Nanobody design against a DUF2283 domain-containing protein

The target is a DUF2283 domain-containing protein from Paenibacillus.

Target sequence: MIKYTYDRRILSIQETAAGRDVEFQIEFHEDNGLEAGLLDIQRQFDNNEVITDVMFYSYPHRKHLVVVRQDFYIDFVLALMKQRLLLSVQWE

Starting nanobody, numbered sequentially along the chain: QVQLQESGGGLVQAGGSLRLSCVASGRNASLNQAVWFRQAPGKERKFVAAIARVSTLYAESVKGRFTISRDNAKNTVHLQMNSLKPEDTAVYYCHSEDMRRKVEYWGKGTQVTVSS

The two are predicted to dock like this:
């Protein structure tokens, strides 16, 4: 099982299981430029050939919904870490 | 192609309730995500609520009063609107995005009018 931590003053992350997908709700609490990291992740996933692996939806007030197929769960979490949106990632 | 059709709009007194429906039809009409927007006269369209397969998101102005839900067997998304206010008066649009095909679908809208 993979676990991660983040600064809750800066962003919120909620996971919801939805069949073979995990739905991430990510909200940035400040306009501090960190949303650009999520856009970079979107570009990385949009450049692959596997259809509907990770889907990104953006809403007003810095709210985002990311639908991640289970096969790409670890890839998405590590992408968040690479963009410095997480503080730590570990196995448990 | 997917076609979206809204229904359930009308005239209601402040404090009242309405339930909007959005039915998706056409080839492969299953929706991964759906959104309600609204547009008051002379203003830009504004986000109201979104639903994925399970997760929901709401604009702050409607949180606690509106509930978005879906019936996947009928390819239908609903917006339950309670405690309606005159500022909720708008045309309400159903929207969905097919990220694989890079296409957007919009309904024609349904009018909601809230009298004081």
């Amino acid at each position: 099982m993979i676990k991660y931590t983040y600064d809750r003053r800066i962003l919120s992350i909620q996971e919801t299981a939805a069949g073979r997908d995990v739905e991430f709700q990510i909200e940035f609490h400040e306009d501090n430029g960190l949303e650009a990291g999520l856009l970079d992740i979107q570009r990385q996933f949009d450049n692959n050939e596997v259809i509907t692996d990770v889907m990104f939806y953006s809403y007003p007030h810095r709210k985002h919904l990311v639908v991640v197929r289970q096969d790409f769960y670890i890839d998405f979490v590590l992408a968040l870490m690479k963009q410095r949106l997480l503080l730590s990632v570990q196995w448990e | 192609q997917v076609q979206l059709q809204e229904s359930g709009g009308g005239l209601v007194q402040a404090g009242g309730s309405l339930r909007l429906s959005c039915v998706a039809s056409g080839r492969n009409a299953s929706l991964n995500q759906a959104v309600w927007f609204r547009q008051a006269p002379g203003k830009e369209r504004k986000f109201v609520a979104a639903i994925a397969r399970v997760s929901t998101l709401y604009a702050e102005s409607v949180k606690g009063r509106f509930t978005i839900s879906r019936d996947n067997a009928k390819n239908t998304v609903h917006l339950q609107m309670n405690s309606l206010k005159p500022e909720d008066t708008a045309v309400y649009y159903c929207h969905s995005e097919d990220m694989r095909r890079k296409v957007e679908y919009w309904g024609k809208g349904t009018q909601v009018t809230v009298s004081s």

All structures here are predictions, and every effect on binding is judged from their computed interface scores rather than measured.

1. R53Y+M99L+R100K is far inferior by the score to the starting design. Originally, binder R53 in CDR2 forms a salt bridge with target D21 and a backbone hydrogen bond to target E23. In CDR3, M99 rests against target M55 and Y57, and R100 hydrogen-bonds to target T52. The candidate docks differently, with Y53 against target V50, D71 and F72, L99 against target M1, Y73 and I74, and K100 hardly engaged. Losing contacts in both loops may undermine the original pose, but no single change can be blamed.

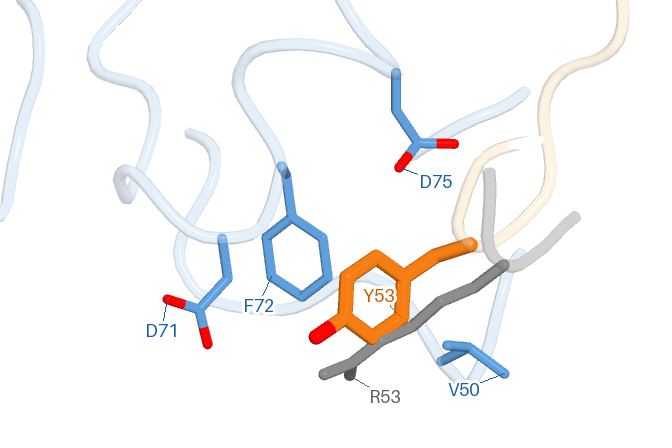
R53Y near target V50, D71, F72 and D75, with the old binder overlaid on the new pose (old side chain gray, new one orange, target residues blue). Here and below, any dashes link polar atoms that lie close in one sampled model; the discussion ignores those that don't recur across predictions.

2. With A52N+T56N+R100Y, predicted affinity is much lower than for the starting design, which remains the current lead. There, binder A52 lies against target L65, T56 grazes target Q25, and R100 contacts target T52. The candidate cannot be placed reliably, so its contacts are unknown. One plausible cost is putting a larger, polar amide against a leucine side chain, which offers it no hydrogen-bond partner.

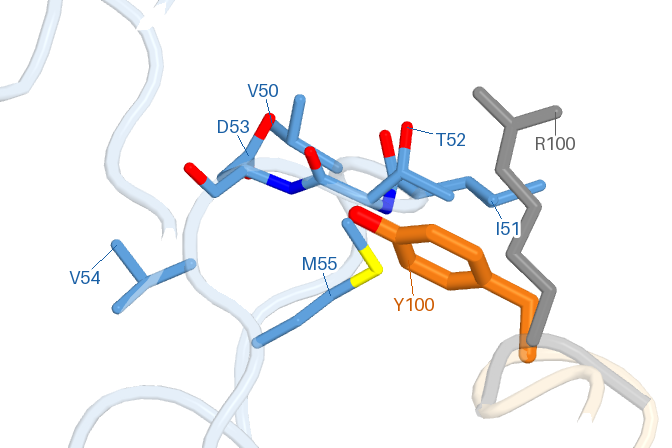
R100Y overlaid on the earlier pose, beside target V50 through M55.

3. A50V+R53S+R100K is expected to be a much weaker binder than the current lead. No trustworthy complex emerges. Binder A50 normally sits against the ring of target Y59, where a branched valine may not fit. Serine at 53 cannot keep the salt bridge to target D21, and lysine at 100 retains the charge but not the hydrogen-bonding geometry that arginine presents to target T52. Any of these could contribute.

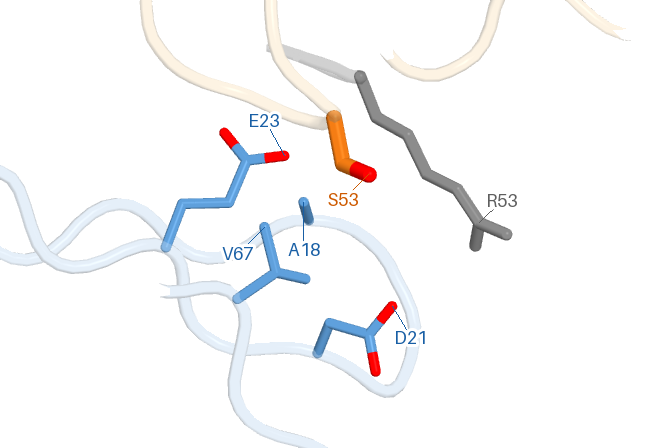
R53S overlaid on the earlier pose, with target A18, D21, E23 and V67.

4. For A52V+S55K+L57P, predicted affinity falls steeply. All three changes lie in CDR2, where S55 hydrogen-bonds to target E23 through both backbone and side chain, and L57 covers target Q25, Y59 and K63. The new docking is uncertain. Proline would remove much of the leucine's reach, while valine and lysine add bulk where the loop runs close to the target's strands.

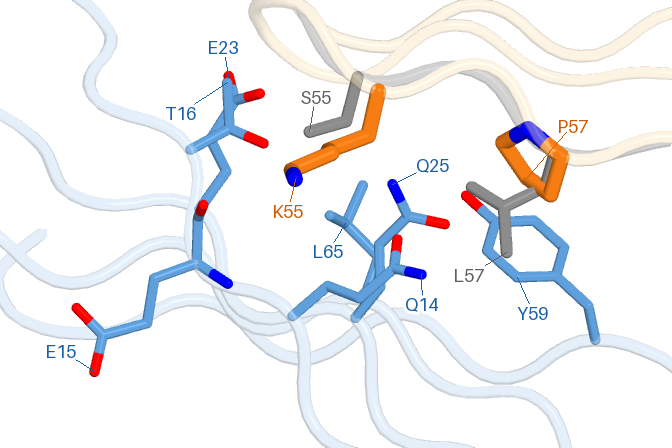
S55K and L57P overlaid on the earlier pose, near target E23, Q25, Y59 and L65.

5. E97W alone makes the candidate far inferior by the score. Binder E97, in CDR3, only brushes target Y57 in the current lead. Tryptophan could in principle stack on that tyrosine, yet the prediction settles on no dependable pose. A light contact need not mean there is room for a large ring.

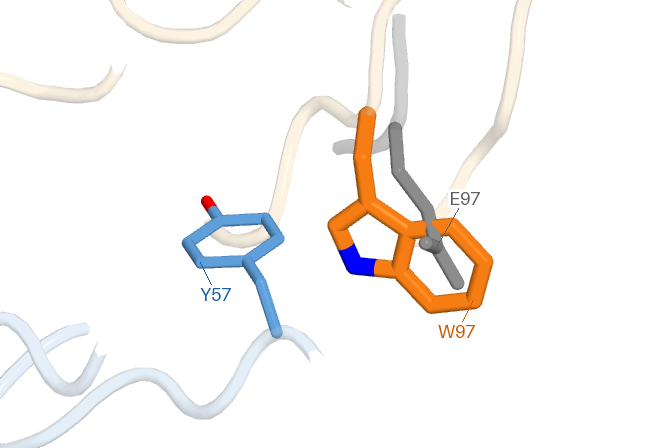
E97W overlaid on the earlier pose, next to target Y57.

6. V54L gives a much lower predicted affinity. Binder V54 fits against target T16 and A18 while its backbone hydrogen-bonds to target E23, and with leucine the binding mode is unresolved. Both residues are hydrophobic, so shape is the likelier issue. Valine is shorter and β-branched, which favors an extended backbone and may suit this close approach to a target strand.

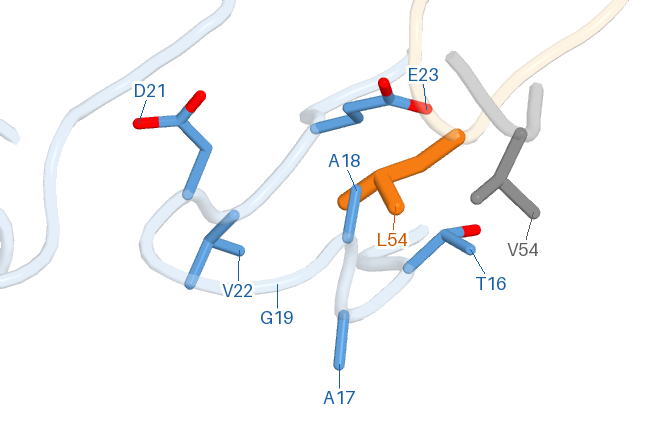
V54L overlaid on the earlier pose, near target T16, A18 and E23.

7. Q33V is superior by the score and becomes the current lead. Binder Q33, in CDR1, lies against target Y57 and hydrogen-bonds to target Y59. Valine gives up that bond, keeps the Y57 contact and also reaches target L65. Nearby, binder L57 takes over from A52 in touching L65, and framework E60 gains a salt bridge with target K63. A compact nonpolar side chain appears to suit this tyrosine and leucine patch better than a flexible amide, even at the price of a hydrogen bond.

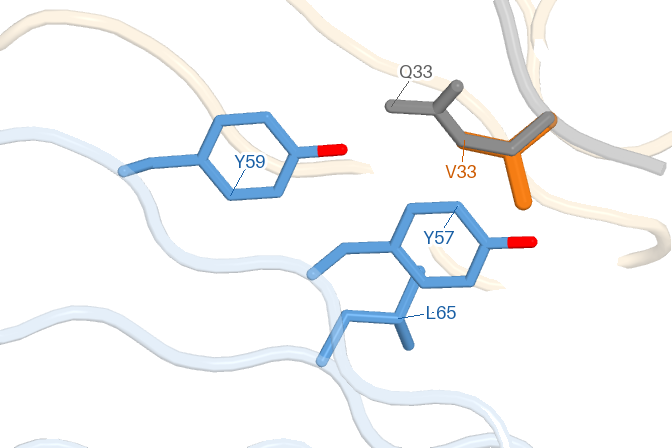
Q33V with target Y57, Y59 and L65.

8. V33H+E97F+R100E, made on the Q33V design, is expected to be a far weaker binder. In the current lead, binder V33 meets target Y57 and L65, E97 skims Y57, and R100 leans on target M55. The candidate has no reliable placement. Histidine returns polarity to the nonpolar patch, phenylalanine puts a ring at 97 as tryptophan did, and glutamate reverses the charge at 100. Crowding around target Y57 is a reasonable but unproven explanation.

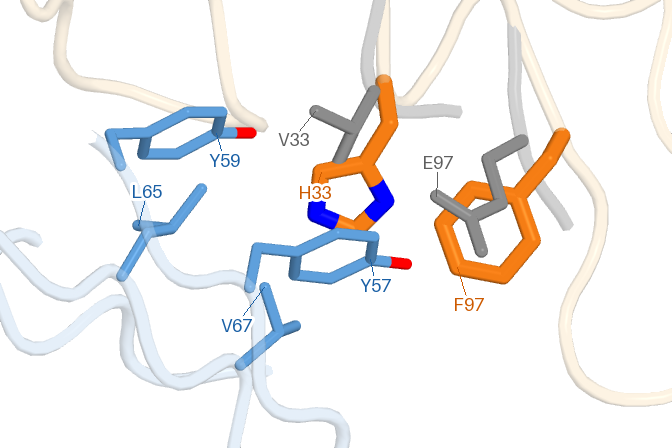
V33H and E97F overlaid on the earlier pose, with target Y57, Y59, L65 and V67.

9. N32L+A52L+M99L comes out far inferior by the score. Beforehand, binder N32 has no stable partner, A52 is just within reach of target E23 and L65, and M99 lies across target M55 and Y57. The three leucines yield no convincing complex. Position 52 may lack the space, and a branched chain at 99 may follow the surface less well than flexible methionine.

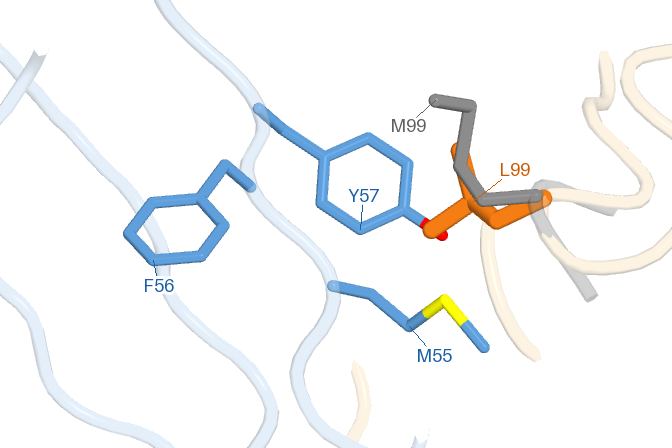
M99L overlaid on the earlier pose, beside target M55, F56 and Y57.

10. Predicted affinity is much lower for V35L+V54A+S55T. The pose is too uncertain to interpret, leaving only the old contacts as a guide. Alanine at 54 would offer less surface to target T16 and A18, threonine at 55 adds a methyl group close to target E23 and Q25, and leucine enlarges a residue already at the edge of target Y59. Each change looks conservative, but together they may spoil a close fit.

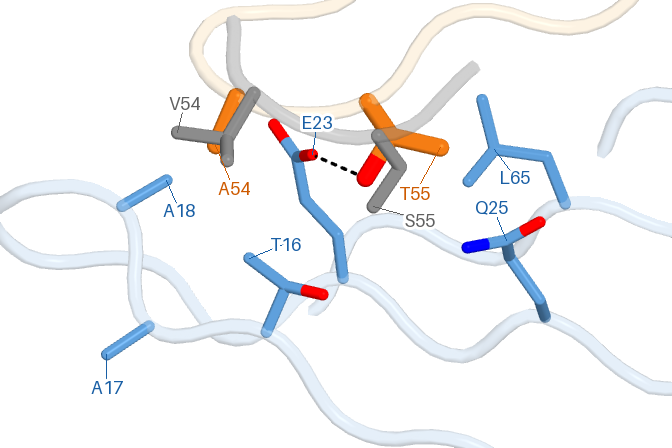
S55T and V54A near target T16, A18, E23 and Q25.

11. R53K+S55H is expected to bind much more weakly than the current lead. Both original residues make backbone hydrogen bonds to target E23. The candidate moves to another site, where binder K53 forms a salt bridge with target D71 and H55 hydrogen-bonds to target Q44 and D75. An imidazole may be too large for the original place of S55, although its effect is not isolated. The new polar contacts apparently do not make up for those lost.

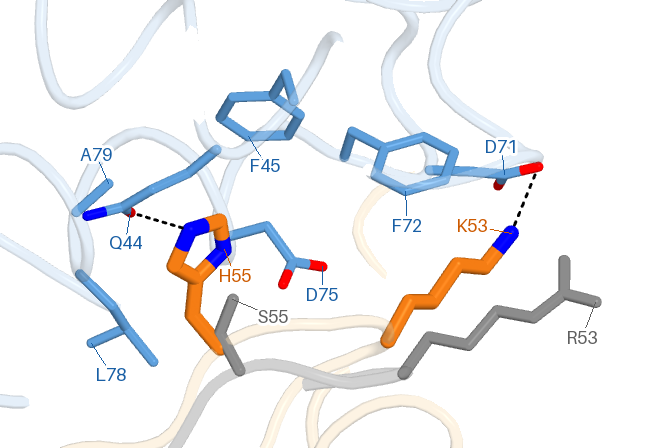
S55H and R53K near target Q44, F45, D71 and D75, with the old binder overlaid on the new pose.

12. The single change L57K is far inferior by the score. Binder L57 spans target Q25, Y59 and L65, and without it no well-defined complex is predicted. Lysine has a long aliphatic stem, but its charged tip would be costly to bury among these uncharged neighbors, and target K63 nearby could repel it. This position seems to need a hydrophobic side chain.

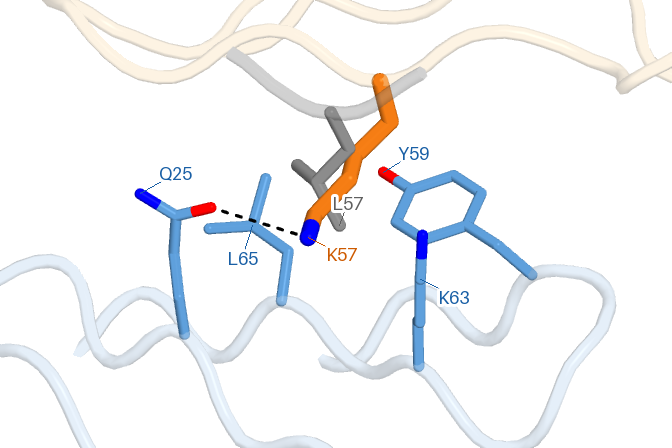
L57K with target Q25, Y59, K63 and L65.

13. R53N+S55N+R100A lowers predicted affinity sharply. The nanobody again leaves target E23, and both asparagines hydrogen-bond to target D75 in a different pose. Binder R100 had rested on target M55, whereas A100 scarcely reaches target Q70. As in candidates 1 and 11, a set of changes that includes position 53 shifts CDR2 toward target D71 and D75, but none of them tests R53 alone.

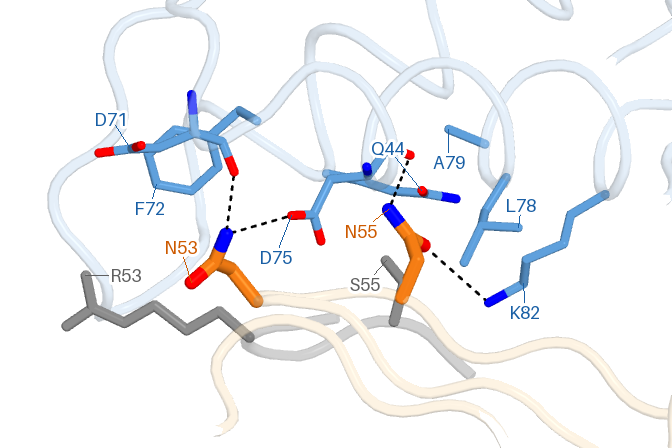
S55N and R53N near target D71, F72, D75 and L78, with the old binder overlaid on the new pose.

14. S55A+M99K is expected to be a stronger binder, and both changes join Q33V in the current lead. Binder A55 loses the hydroxyl's bond to target E23 but keeps the backbone bond and the packing against E23 and Q25. K99 still lies along target M55 and Y57, and now also touches F56, hydrogen-bonds to the F56 backbone, and bonds to Y57 through its own backbone. Elsewhere, binder A52 settles against target E23 and L65 and T56 gains a backbone bond to target Q25, while Y58 loses its bond to target K63. Lysine may act as a methionine-like stem with an added donor, and alanine may let CDR2 seat more closely. The credit cannot be divided between them.

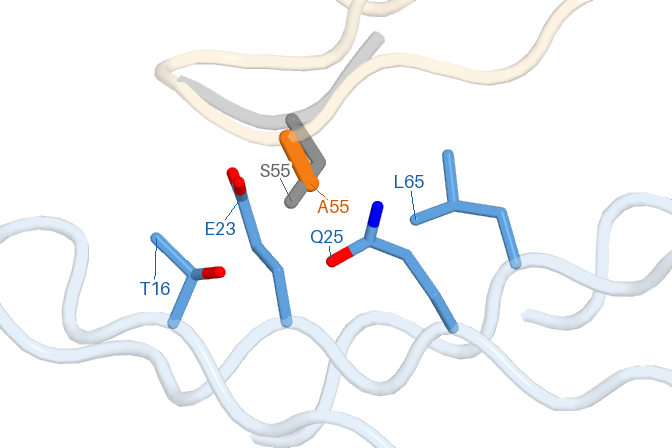
S55A with target T16, E23, Q25 and L65.

15. N32P leaves predicted affinity about the same and is not adopted here. Neither asparagine nor proline at this CDR1 position makes a lasting contact with the target. Binder Y58 recovers its backbone hydrogen bond to target K63, with no clear benefit. The loop appears to tolerate a more rigid residue.

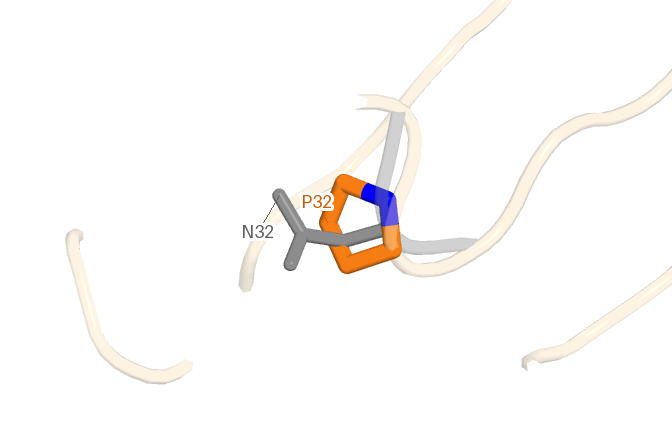
N32P in the binder, with no target residue close enough to draw.

16. A34I is roughly level with the current lead by the score, so alanine stays. Although it neighbors binder V33, position 34 does not engage the target in either form. The added hydrophobic bulk presumably points away from the interface and has nothing there to act on.

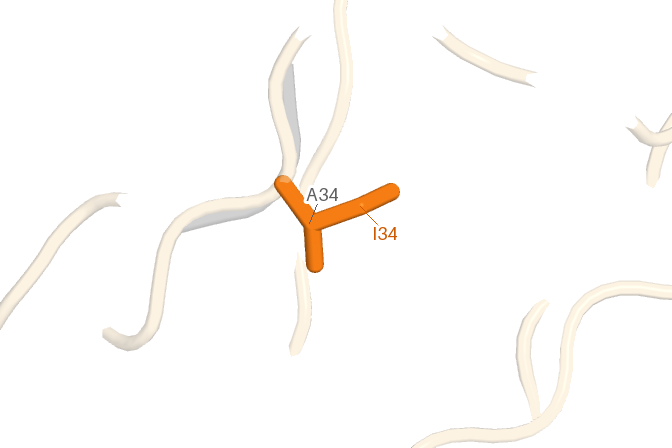
A34I in the binder, with no target residue within drawing range.

17. With K99F, the nanobody is expected to be a much weaker binder. K99 runs along target M55, F56 and Y57 and donates a hydrogen bond to the F56 backbone. A phenyl ring cannot make that bond, and the candidate finds no credible pose. Methionine also lacked the bond yet docked here, so the ring's width and rigidity probably matter too. Aromatic neighbors on the target do not necessarily call for an aromatic partner.

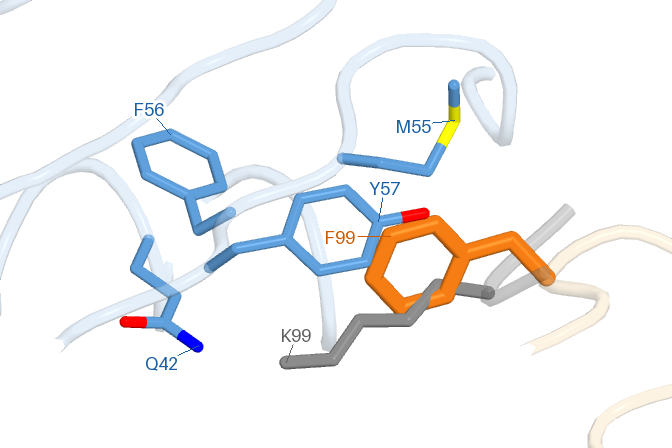
K99F overlaid on the earlier pose, with target Q42, M55, F56 and Y57.

18. N28D+N32P+T56P has higher predicted affinity than the current lead, and all three changes are kept. Binder D28, like N28, has no persistent contact, P32 just grazes target Y57, and P56 preserves the backbone hydrogen bond to target Q25. Next to it, L57 adds contacts with target K63 and H64, while R53 loses its contact with target A18. Proline can still accept a hydrogen bond through its carbonyl and may hold CDR2 in a favorable shape. N32P alone was neutral, which points toward T56P, N28D or the combination without separating them.

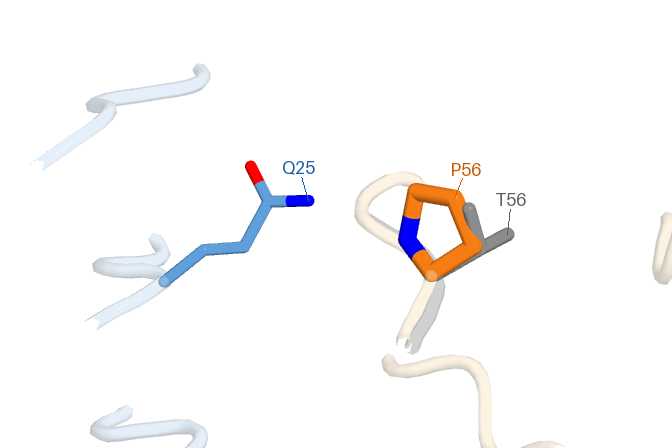
T56P beside target Q25.

The best design overall is candidate 18, which carries N28D+N32P+Q33V+S55A+T56P+M99K. It is far superior to the start by the score, and its interface is predicted with confidence.

Final sequence: QVQLQESGGGLVQAGGSLRLSCVASGRDASLPVAVWFRQAPGKERKFVAAIARVAPLYAESVKGRFTISRDNAKNTVHLQMNSLKPEDTAVYYCHSEDKRRKVEYWGKGTQVTVSS

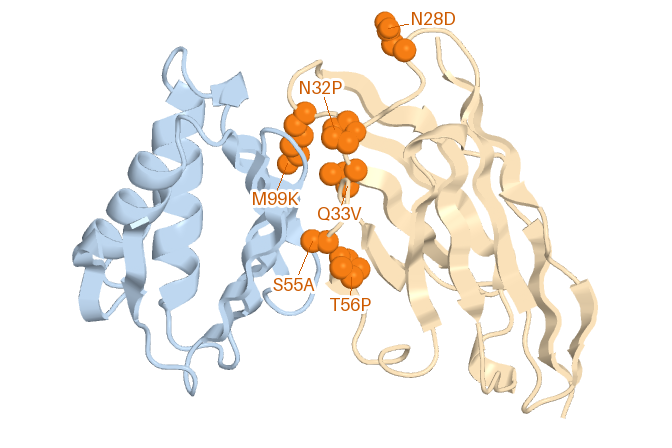
The whole final complex, with the target pale blue, the binder pale orange and side chains that differ from the start as orange spheres.

Against this target, the predictions favor a CDR2 that lies close along the strand bearing target E23 and Q25, held by backbone hydrogen bonds from binder positions 53 to 56. Compact side chains suit this stretch: alanine at 52 and 55, valine at 54 against target T16 and A18, and proline at 56. Arginine is the safest choice at 53, although it was only ever replaced alongside other changes.

They also favor nonpolar cover for target Y57, Y59 and L65, supplied by binder V33, V35, F47, A50, A52 and L57, with single changes supporting valine at 33 and leucine at 57. At binder 99, a long, unbranched side chain fits best, and lysine adds a bond to the target F56 backbone. Binder E97 rests on target Y57, and framework E60 pairs with target K63.

The changes to avoid, by these predictions, are aromatic rings at binder 97 or 99, lysine at 57, leucine at 54, and combinations that enlarge 52 or 55. Extra hydrophobic bulk away from the interface, as at 34, brings no predicted gain.